The target is a bacterial DUF433 domain-containing protein.

Target sequence: MEIQDYFDFLASDDIRIKGSRIGIESVLYEYIYRARAPEEITQQFDTITLEQVHATILYYLHNKEEVSAYLADWLEFCRQQREEQKQNPSPARQRFRQLKAEAALER

Starting minibinder sequence: QPMTEKEREMAQVLRDAIEERSKEKDPDKKRKIKPEILNLIEDLFAAPELSEEQIREKNRLLNALYR

In silico complex, binder last:
């Protein structure tokens, strides 16, 4: 079994853990930027196993240039979406902001 | 420490948004909605220390989003 067998490579920007809808970016964000232990990550994503989390980390460590680029592109996409939502907020974001402002006033 | 009523209302907005996203058939649009919901979940649970109820609700929301 090769490490690549743990994943479905759906597109260049869409690599998912096999048997789940979880993209590798979700696991790697928790591991790299939030410094979460693999066991904590497994508890957060109930459709993947500890083995799959470790496989994702190993894949990153063995393919750092490609996976770092994949993750950087995803993070830039998220940054652009945050900016777009500031300019043109969705109904859900508007309602959320309204409730948050009401909570702050009730303090 | 229980969640406040406003926090529960905010969590309900996020649960509804996640359900609406699950109905989205356009994969590109569905992909674009996910970061928005993630940002709101992080905003709702931004405090440095969360109660057990807040942690459970955050995990429920994240699990539903990634399902």
């Amino acid at each position: 079994m090769e490490i690549q067998d743990y994943f479905d490579f759906l597109a260049s920007d869409d690599i998912r853990i096999k048997g789940s809808r979880i993209g590798i970016e979700s696991v790697l964000y928790e591991y790299i930027y939030r410094a979460r232990a693999p066991e904590e990550i497994t508890q957060q994503f109930d459709t993947i196993t500890l083995e799959q989390v470790h496989a994702t980390i190993l894949y990153y460590l063995h393919n750092k240039e490609e996976v770092s680029a994949y993750l950087a592109d995803w993070l830039e996409f998220c940054r652009q979406q945050r900016e777009e939502q500031k300019q043109n907020p969705s109904p859900a974001r508007q309602r959320f902001r309204q409730l948050k402002a009401e909570a702050a006033l009730e303090r | 420490q229980p969640m406040t009523e406003k926090e529960r209302e905010m969590a309900q907005v996020l649960r509804d948004a996640i359900e609406e996203r699950s109905k989205e058939k356009d994969p590109d649009k569905k992909r674009k909605i996910k970061p928005e919901i993630l940002n709101l979940i992080e905003d709702l649970f931004a405090a440095p220390e969360l109660s057990e109820e807040q942690i459970r609700e955050k995990n429920r929301l994240l699990n539903a989003l990634y399902r």

All structures and binding effects described here came from computation rather than measurement.

## Candidate 1: E9Q

The E9Q variant was built from the starting design and was predicted to bind neither more strongly nor more weakly. Glu9, in the binder's first helix, rested against the target's Leu99, and glutamine did the same. The two side chains are nearly the same size, so this contact probably did not need the charge. The change was not kept.

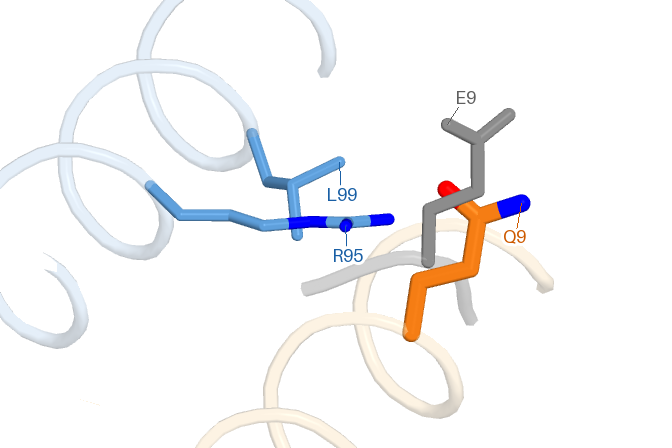
E9Q, with the old side chain in gray, the new one in orange, and the target's Arg95 and Leu99 in blue. Here and below, any dashes link polar atoms that lie close in one sampled model; some don't hold up in repeat predictions, and the text doesn't count them.

## Candidate 2: E42G

Predicted affinity following E42G was unchanged. Glu42, in the binder's second helix, had no consistent contact with the target, and neither did glycine. Removing the side chain apparently cost this interface nothing, and the starting design stayed in place.

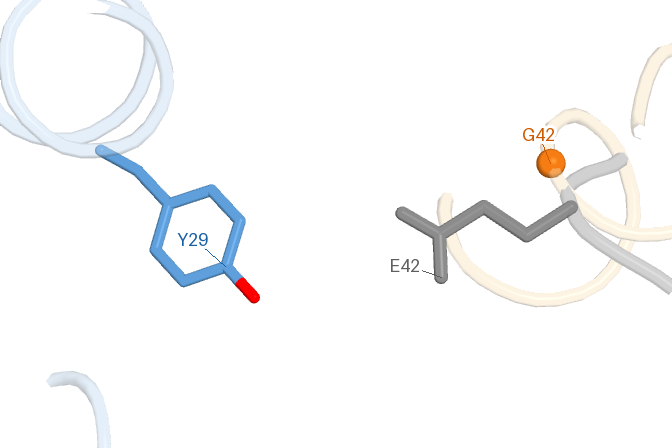
E42G, shown with the target's Tyr29.

## Candidate 3: A17R

With A17R, the binder was predicted to outperform the starting design by a wide margin. Ala17, in the first helix, only grazed the target's Ala92, whereas the longer arginine lay against it. Elsewhere, the binder's Asn39 gained a hydrogen bond to the target's Arg93. Arginine has a hydrocarbon stretch below its charged tip, which may have filled space that alanine could not reach. A17R was carried forward.

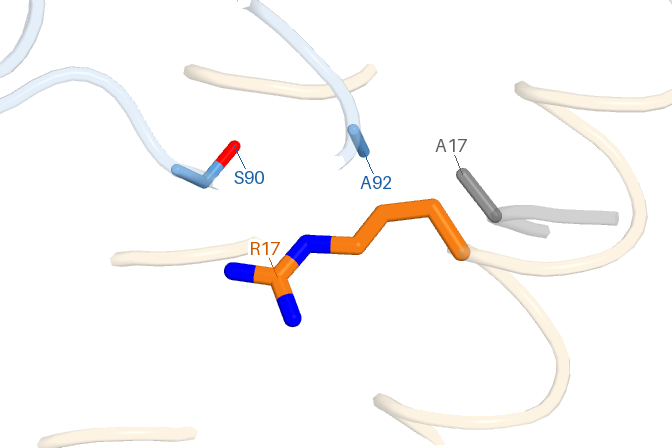
A17R beside the target's Ser90 and Ala92.

## Candidate 4: R67W

Built from the best design so far, the R67W variant was modelled as an equally strong binder. Arg67, in the loop that ends the binder, hydrogen-bonded through its backbone to the target's Arg21. Tryptophan preserved that bond, which needs no particular side chain, and also leaned on Arg21 without evident benefit. Arginine was retained.

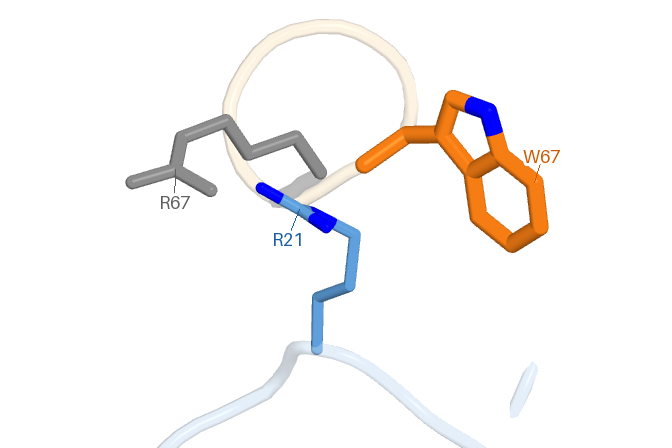
R67W next to the target's Arg21.

## Candidate 5: K32H

Computed affinity following K32H turned out lower. Lys32, in the binder's second helix, lay against the target's Phe77 and Gln81. Histidine kept these contacts and added a backbone hydrogen bond to Gln81, while the binder's Asn39 switched its hydrogen bond from the target's Arg93 to Arg82. The rigid ring may have shifted the helix unfavorably, a reminder that an added bond need not mean a better fit. The change was dropped.

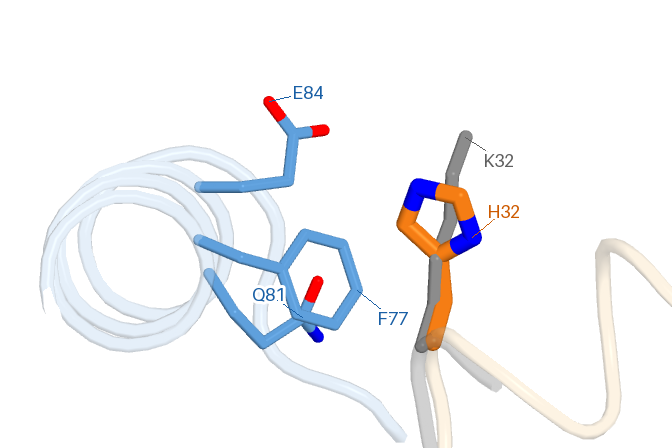
K32H with the target's Phe77, Gln81 and Glu84.

## Candidate 6: P35A

The binder carrying P35A outperformed the best design so far in the predictions. Proline and alanine at this second-helix position both nestled against the target's Phe77, Cys78 and Gln81, so the differences lay elsewhere. The binder's Asn39 exchanged its hydrogen bond to the target's Arg93 for one to the backbone of Cys78. The binder's Asp43 left the target's Lys100 and formed a salt bridge with its Arg82, and the binder's Lys6 settled against the target's Glu102 while losing a salt bridge to Glu106.

Proline lacks the backbone NH that a regular helix uses, so alanine may have let this helix sit more comfortably. P35A joined A17R.

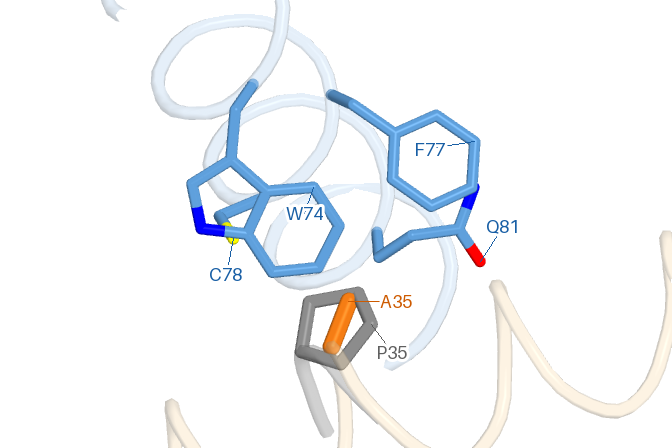
P35A among the target's Trp74, Phe77, Cys78 and Gln81.

## Candidate 7: E9Q with A17R/P35A

The E9Q variant was rebuilt from the best design so far, and its predicted binding was neither stronger nor weaker. By now the binder's Glu9 formed a salt bridge with the target's Arg95. Glutamine gave that up but still touched the target's Leu99, suggesting that the bridge contributed little, as is common where water competes for the charges. Glu9 stayed.

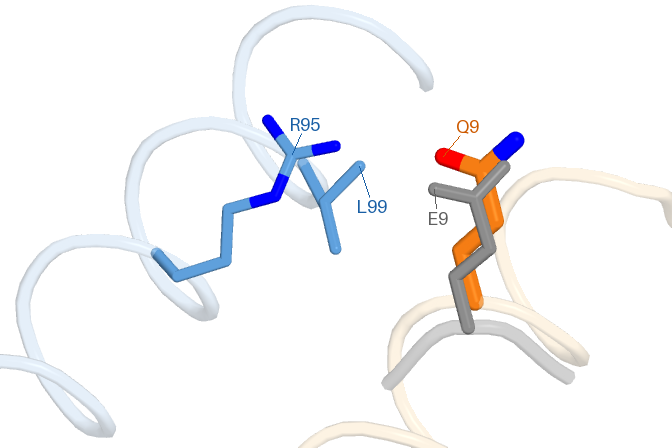
E9Q near the target's Arg95 and Leu99.

## Candidate 8: N39L

Modelled affinity fell after N39L. In the binder's second helix, Asn39 hydrogen-bonded to the backbone of the target's Cys78, and it both touched the target's Arg82 and bonded to it through its own backbone. Leucine kept only the packing against Arg82. The binder's Ala35, Asp43 and Leu62 also lost interactions with the target's Cys78, Arg82 and Phe45, respectively.

Leucine resembles asparagine in shape, but its side chain cannot form hydrogen bonds, so the amide probably helped to position the helix. Asn39 was kept.

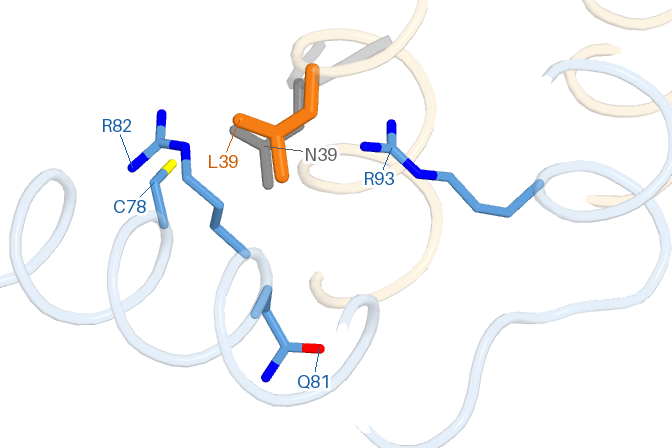
N39L with the target's Cys78, Gln81, Arg82 and Arg93.

## Candidate 9: E36Q

When E36Q was assessed, the binder was predicted to surpass the best design so far. Glu36, in the second helix, lay against the target's Gln85 and hydrogen-bonded to its Ser90. Glutamine stayed against Gln85 but bonded to the target's Gln81 instead, while the binder's Leu40 lost contact with the target's Arg93. An amide can donate hydrogen bonds as well as accept them, which may suit this glutamine-rich patch. E36Q was carried forward.

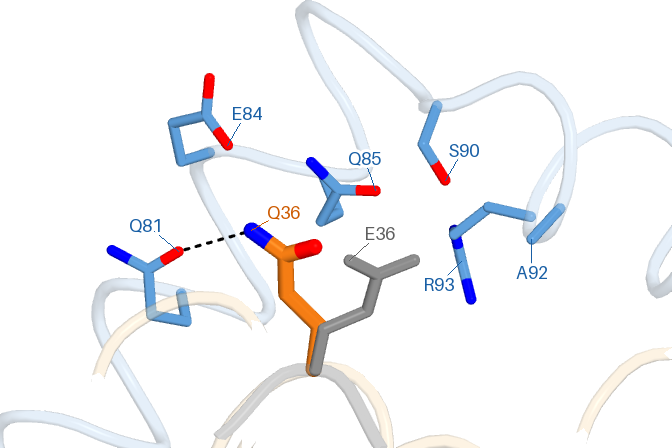
E36Q amid target residues including Gln81, Glu84, Gln85 and Ser90.

## Candidate 10: Y66R

The Y66R variant, made from the best design so far, was the weaker binder in the predictions. Tyr66, in the third helix, sat against the target's Ile22 and Phe45 and hydrogen-bonded to its Ser26. Arginine instead lay beside the target's Arg21, bringing positive charges together.

The binder's Asn63 lost its hold on the target's Asp46, and the binder's Arg67 lost its bond to Arg21 and approached the target's like-charged Arg16. A new contact between the binder's Leu38 and the target's Trp74 did not compensate. The site appeared to prefer an aromatic ring with a polar tip, and tyrosine stayed.

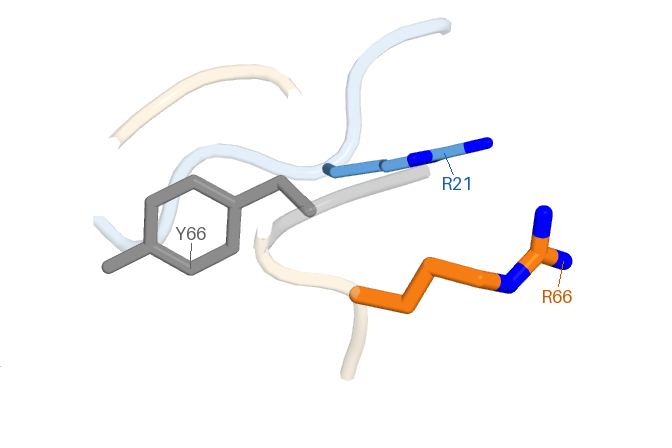
Y66R by the target's Arg21, with the old binder laid onto the new pose.

## Candidate 11: Q36L

Predicted affinity following Q36L came out lower. Leucine touched the target's Gln81 and Gln85 but could not reproduce the hydrogen bond to Gln81, and the binder's Val13 lost contact with the target's Arg95. Glutamine had now fared better than both glutamate and leucine, which suggested that this position needed a polar amide and that merely removing the charge was not enough. Gln36 remained.

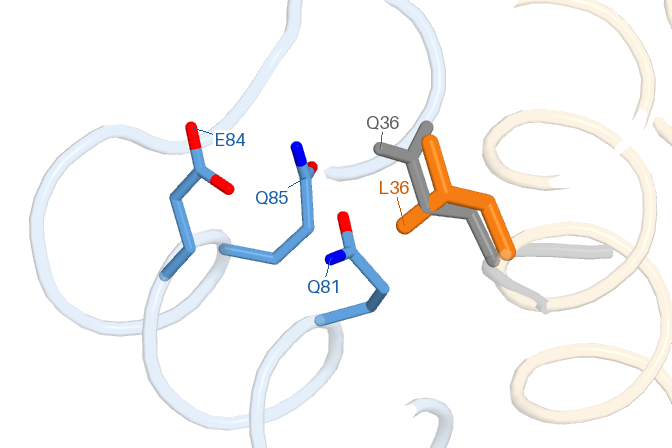
Q36L alongside the target's Gln81, Glu84 and Gln85.

## Candidate 12: E9Q with A17R/P35A/E36Q

Assessed in this background, E9Q was predicted to perform like the best design so far. Glutamine again kept the contact with the target's Leu99 and lost the salt bridge to its Arg95, while the binder's Lys6 gained a bridge to the target's Glu106. The same result across backgrounds strengthened the case that this charge was optional. The change was set aside.

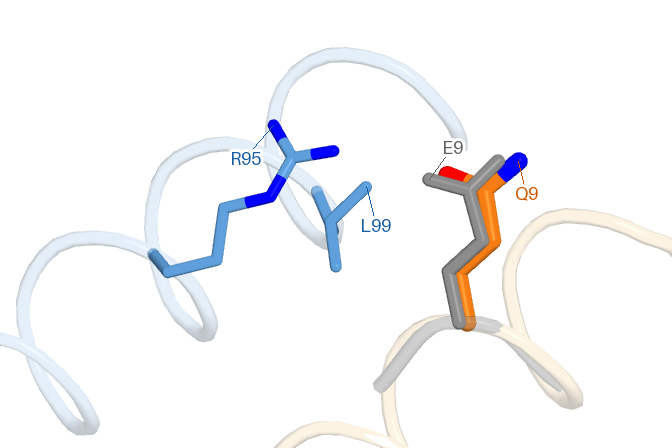
E9Q, drawn with the target's Arg95 and Leu99.

## Candidate 13: L44F

The L44F variant was computed to bind about as strongly as the best design so far. Both side chains, at this position in the second helix, met the target's Phe96. The binder's Leu40 regained contact with the target's Arg93, while the binder's Asp43 lost contact with Phe96. The larger ring seemed to redistribute the packing without improving it, so leucine was retained.

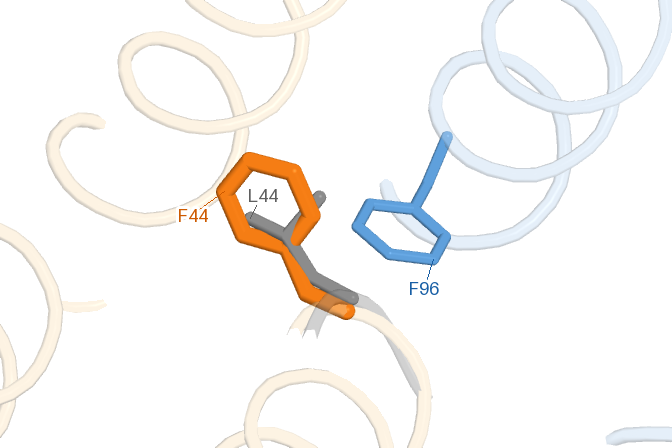
L44F against the target's Phe96.

## Candidate 14: K6Y

Expected affinity following K6Y was essentially unchanged. Lys6, in the binder's first helix, lay along the target's Glu102, Ala103 and Glu106, with a salt bridge to Glu102. Tyrosine instead covered the target's Leu99, Lys100 and Ala103. Nearby, the binder's Met10 changed partners, its Leu40 gained contacts, and its Val13 and Arg17 lost some. New packing may have roughly balanced the losses, and the change was not adopted.

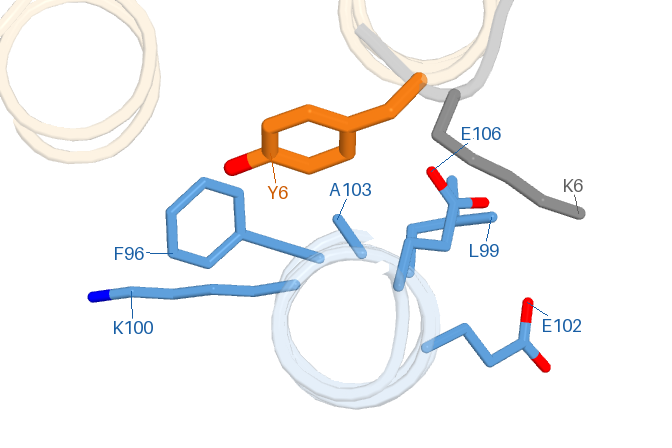
K6Y with target residues including Leu99, Lys100, Glu102, Ala103 and Glu106.

## Candidate 15: K32V

With K32V, the binder matched the best design so far in the predictions. Valine kept lysine's contact with the target's Gln81 but not with its Phe77, and the binder's Leu40 picked up the target's Arg93. Neither length nor positive charge seemed essential here, so histidine's poorer showing more likely reflected its ring than the loss of lysine. Lys32 stayed.

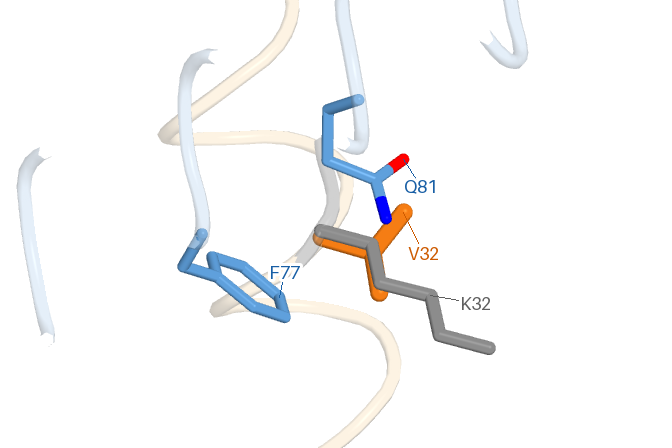
K32V near the target's Phe77 and Gln81.

## Candidate 16: L14I

The L14I variant was built from the best design so far and was predicted to be the stronger binder. Leu14, in the first helix, rested on the target's Phe96, whereas isoleucine only brushed it. The binder's Leu40 gained contact with the target's Arg93, but that had also happened in candidates that made no difference. The contacts therefore did not explain the gain. L14I was carried forward.

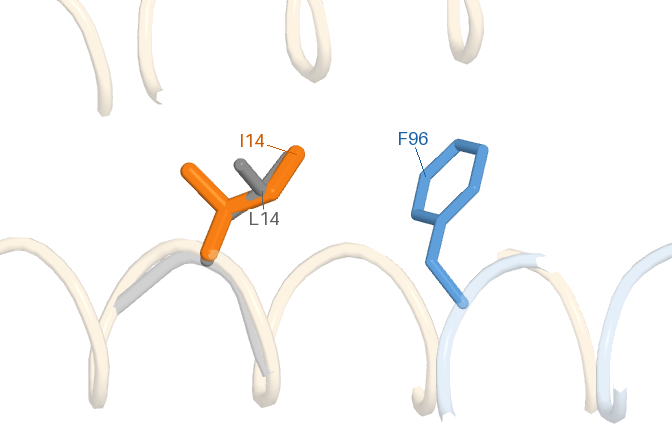
L14I beside the target's Phe96.

## Candidate 17: R31I

Computed affinity dropped following R31I. Arg31, in the binder's second helix, lay against the target's Asp13, Trp74 and Phe77 and hydrogen-bonded to the Asp13 backbone. Isoleucine kept the aromatic contacts but lost Asp13. The binder's Glu42, which by now paired with the target's Arg82, switched to the target's Tyr29 and Arg34. Arginine probably suited this site because its stem could cover the rings while its tip reached a polar partner. It was kept.

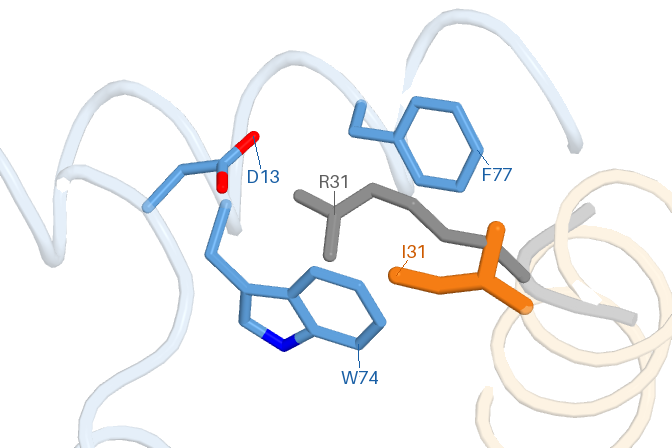
R31I with the target's Asp13, Trp74 and Phe77.

## Candidate 18: N63D

The binder carrying N63D was predicted to fall far short of the best design so far. Asn63, in the third helix, touched the target's Asp46 and hydrogen-bonded to the backbone at the target's Gln44 and Asp46. Aspartate lost these bonds and put a negative charge beside Asp46, and the binder's Arg31 also let go of the target's Asp13. Since the shape hardly changed, the likely causes were repulsion and the loss of a hydrogen-bond donor. The change was rejected.

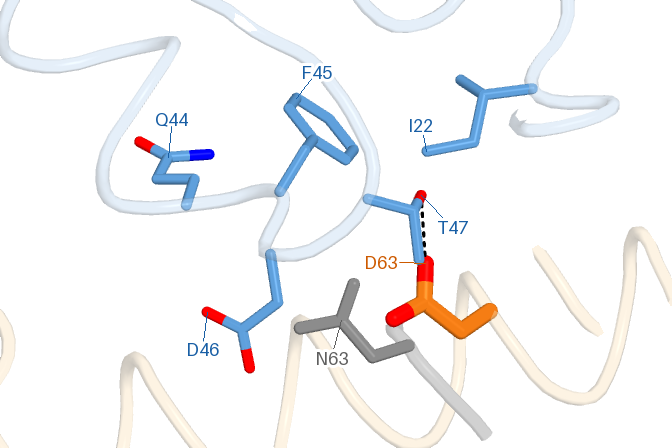
N63D among the target's Ile22, Gln44, Phe45, Asp46 and Thr47.

## Candidate 19: K34S

Made from the best design so far, the K34S variant was modelled as the weaker binder. Lys34, in the second helix, formed a salt bridge with the target's Glu25 and lay against its Trp74. Serine made no lasting contact, and the binder's Arg31 lost its hydrogen bond to the target's Asp13. A short, neutral side chain apparently could supply neither the reach nor the charge. Lys34 was retained.

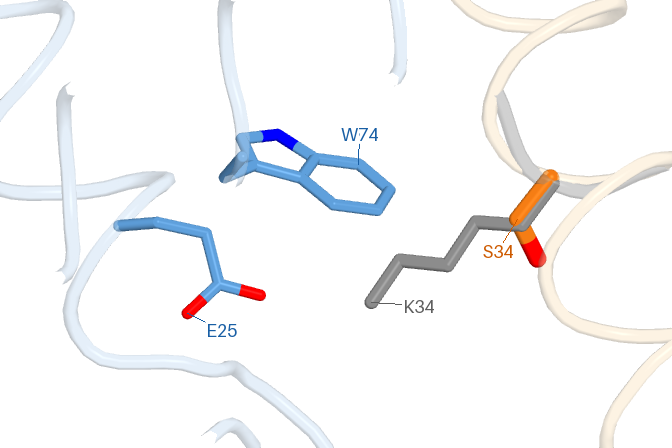
K34S, shown with the target's Glu25 and Trp74.

## What the predictions favor

The best design overall carried L14I/A17R/P35A/E36Q and was predicted to bind far better than the starting design.

Final sequence: QPMTEKEREMAQVIRDRIEERSKEKDPDKKRKIKAQILNLIEDLFAAPELSEEQIREKNRLLNALYR

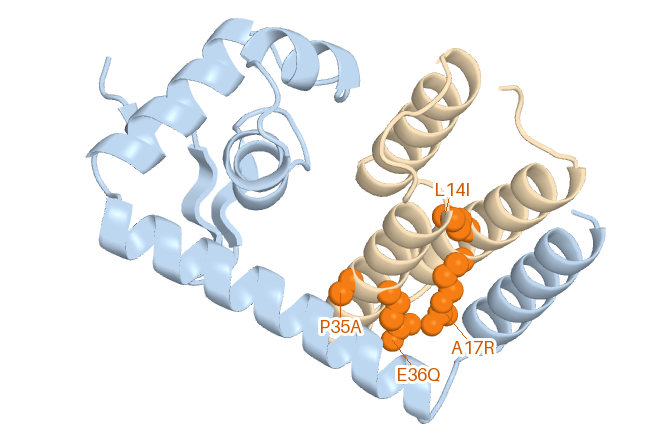
The whole final complex, with the target in pale blue, the binder in pale orange, and the side chains that differ from the start as orange spheres.

At the center of the interface, the predictions favor a second helix with alanine rather than proline at binder position 35 and with amides at 36 and 39, which hydrogen-bond to the target's Gln81 and the backbone of its Cys78. They also favor long, positive side chains at binder positions 31 and 34, which lie against the target's Trp74 and reach its Asp13 and Glu25, respectively.

In the binder's third helix, they favor asparagine at 63, bonded to the target's backbone around Asp46, and tyrosine at 66, against the target's Ile22, Ser26 and Phe45. In the first helix, they favor arginine at 17, long enough to meet the target's Ala92, and isoleucine at 14, for reasons that remained unclear. The binder's Met10, Leu40 and Leu44 gave the target's Phe96 a hydrophobic cover, although the first two were never varied.

Binder positions 6, 9, 42, 44 and 67 tolerated the changes tried, and 32 accepted valine but not histidine. The predictions argue against replacing the bonding side chains at 31, 36 or 39 with hydrophobic ones, shortening 34 to serine, or putting a positive charge at 66 near the target's Arg21. Most of all, they argue against a negative charge at 63, beside the target's Asp46.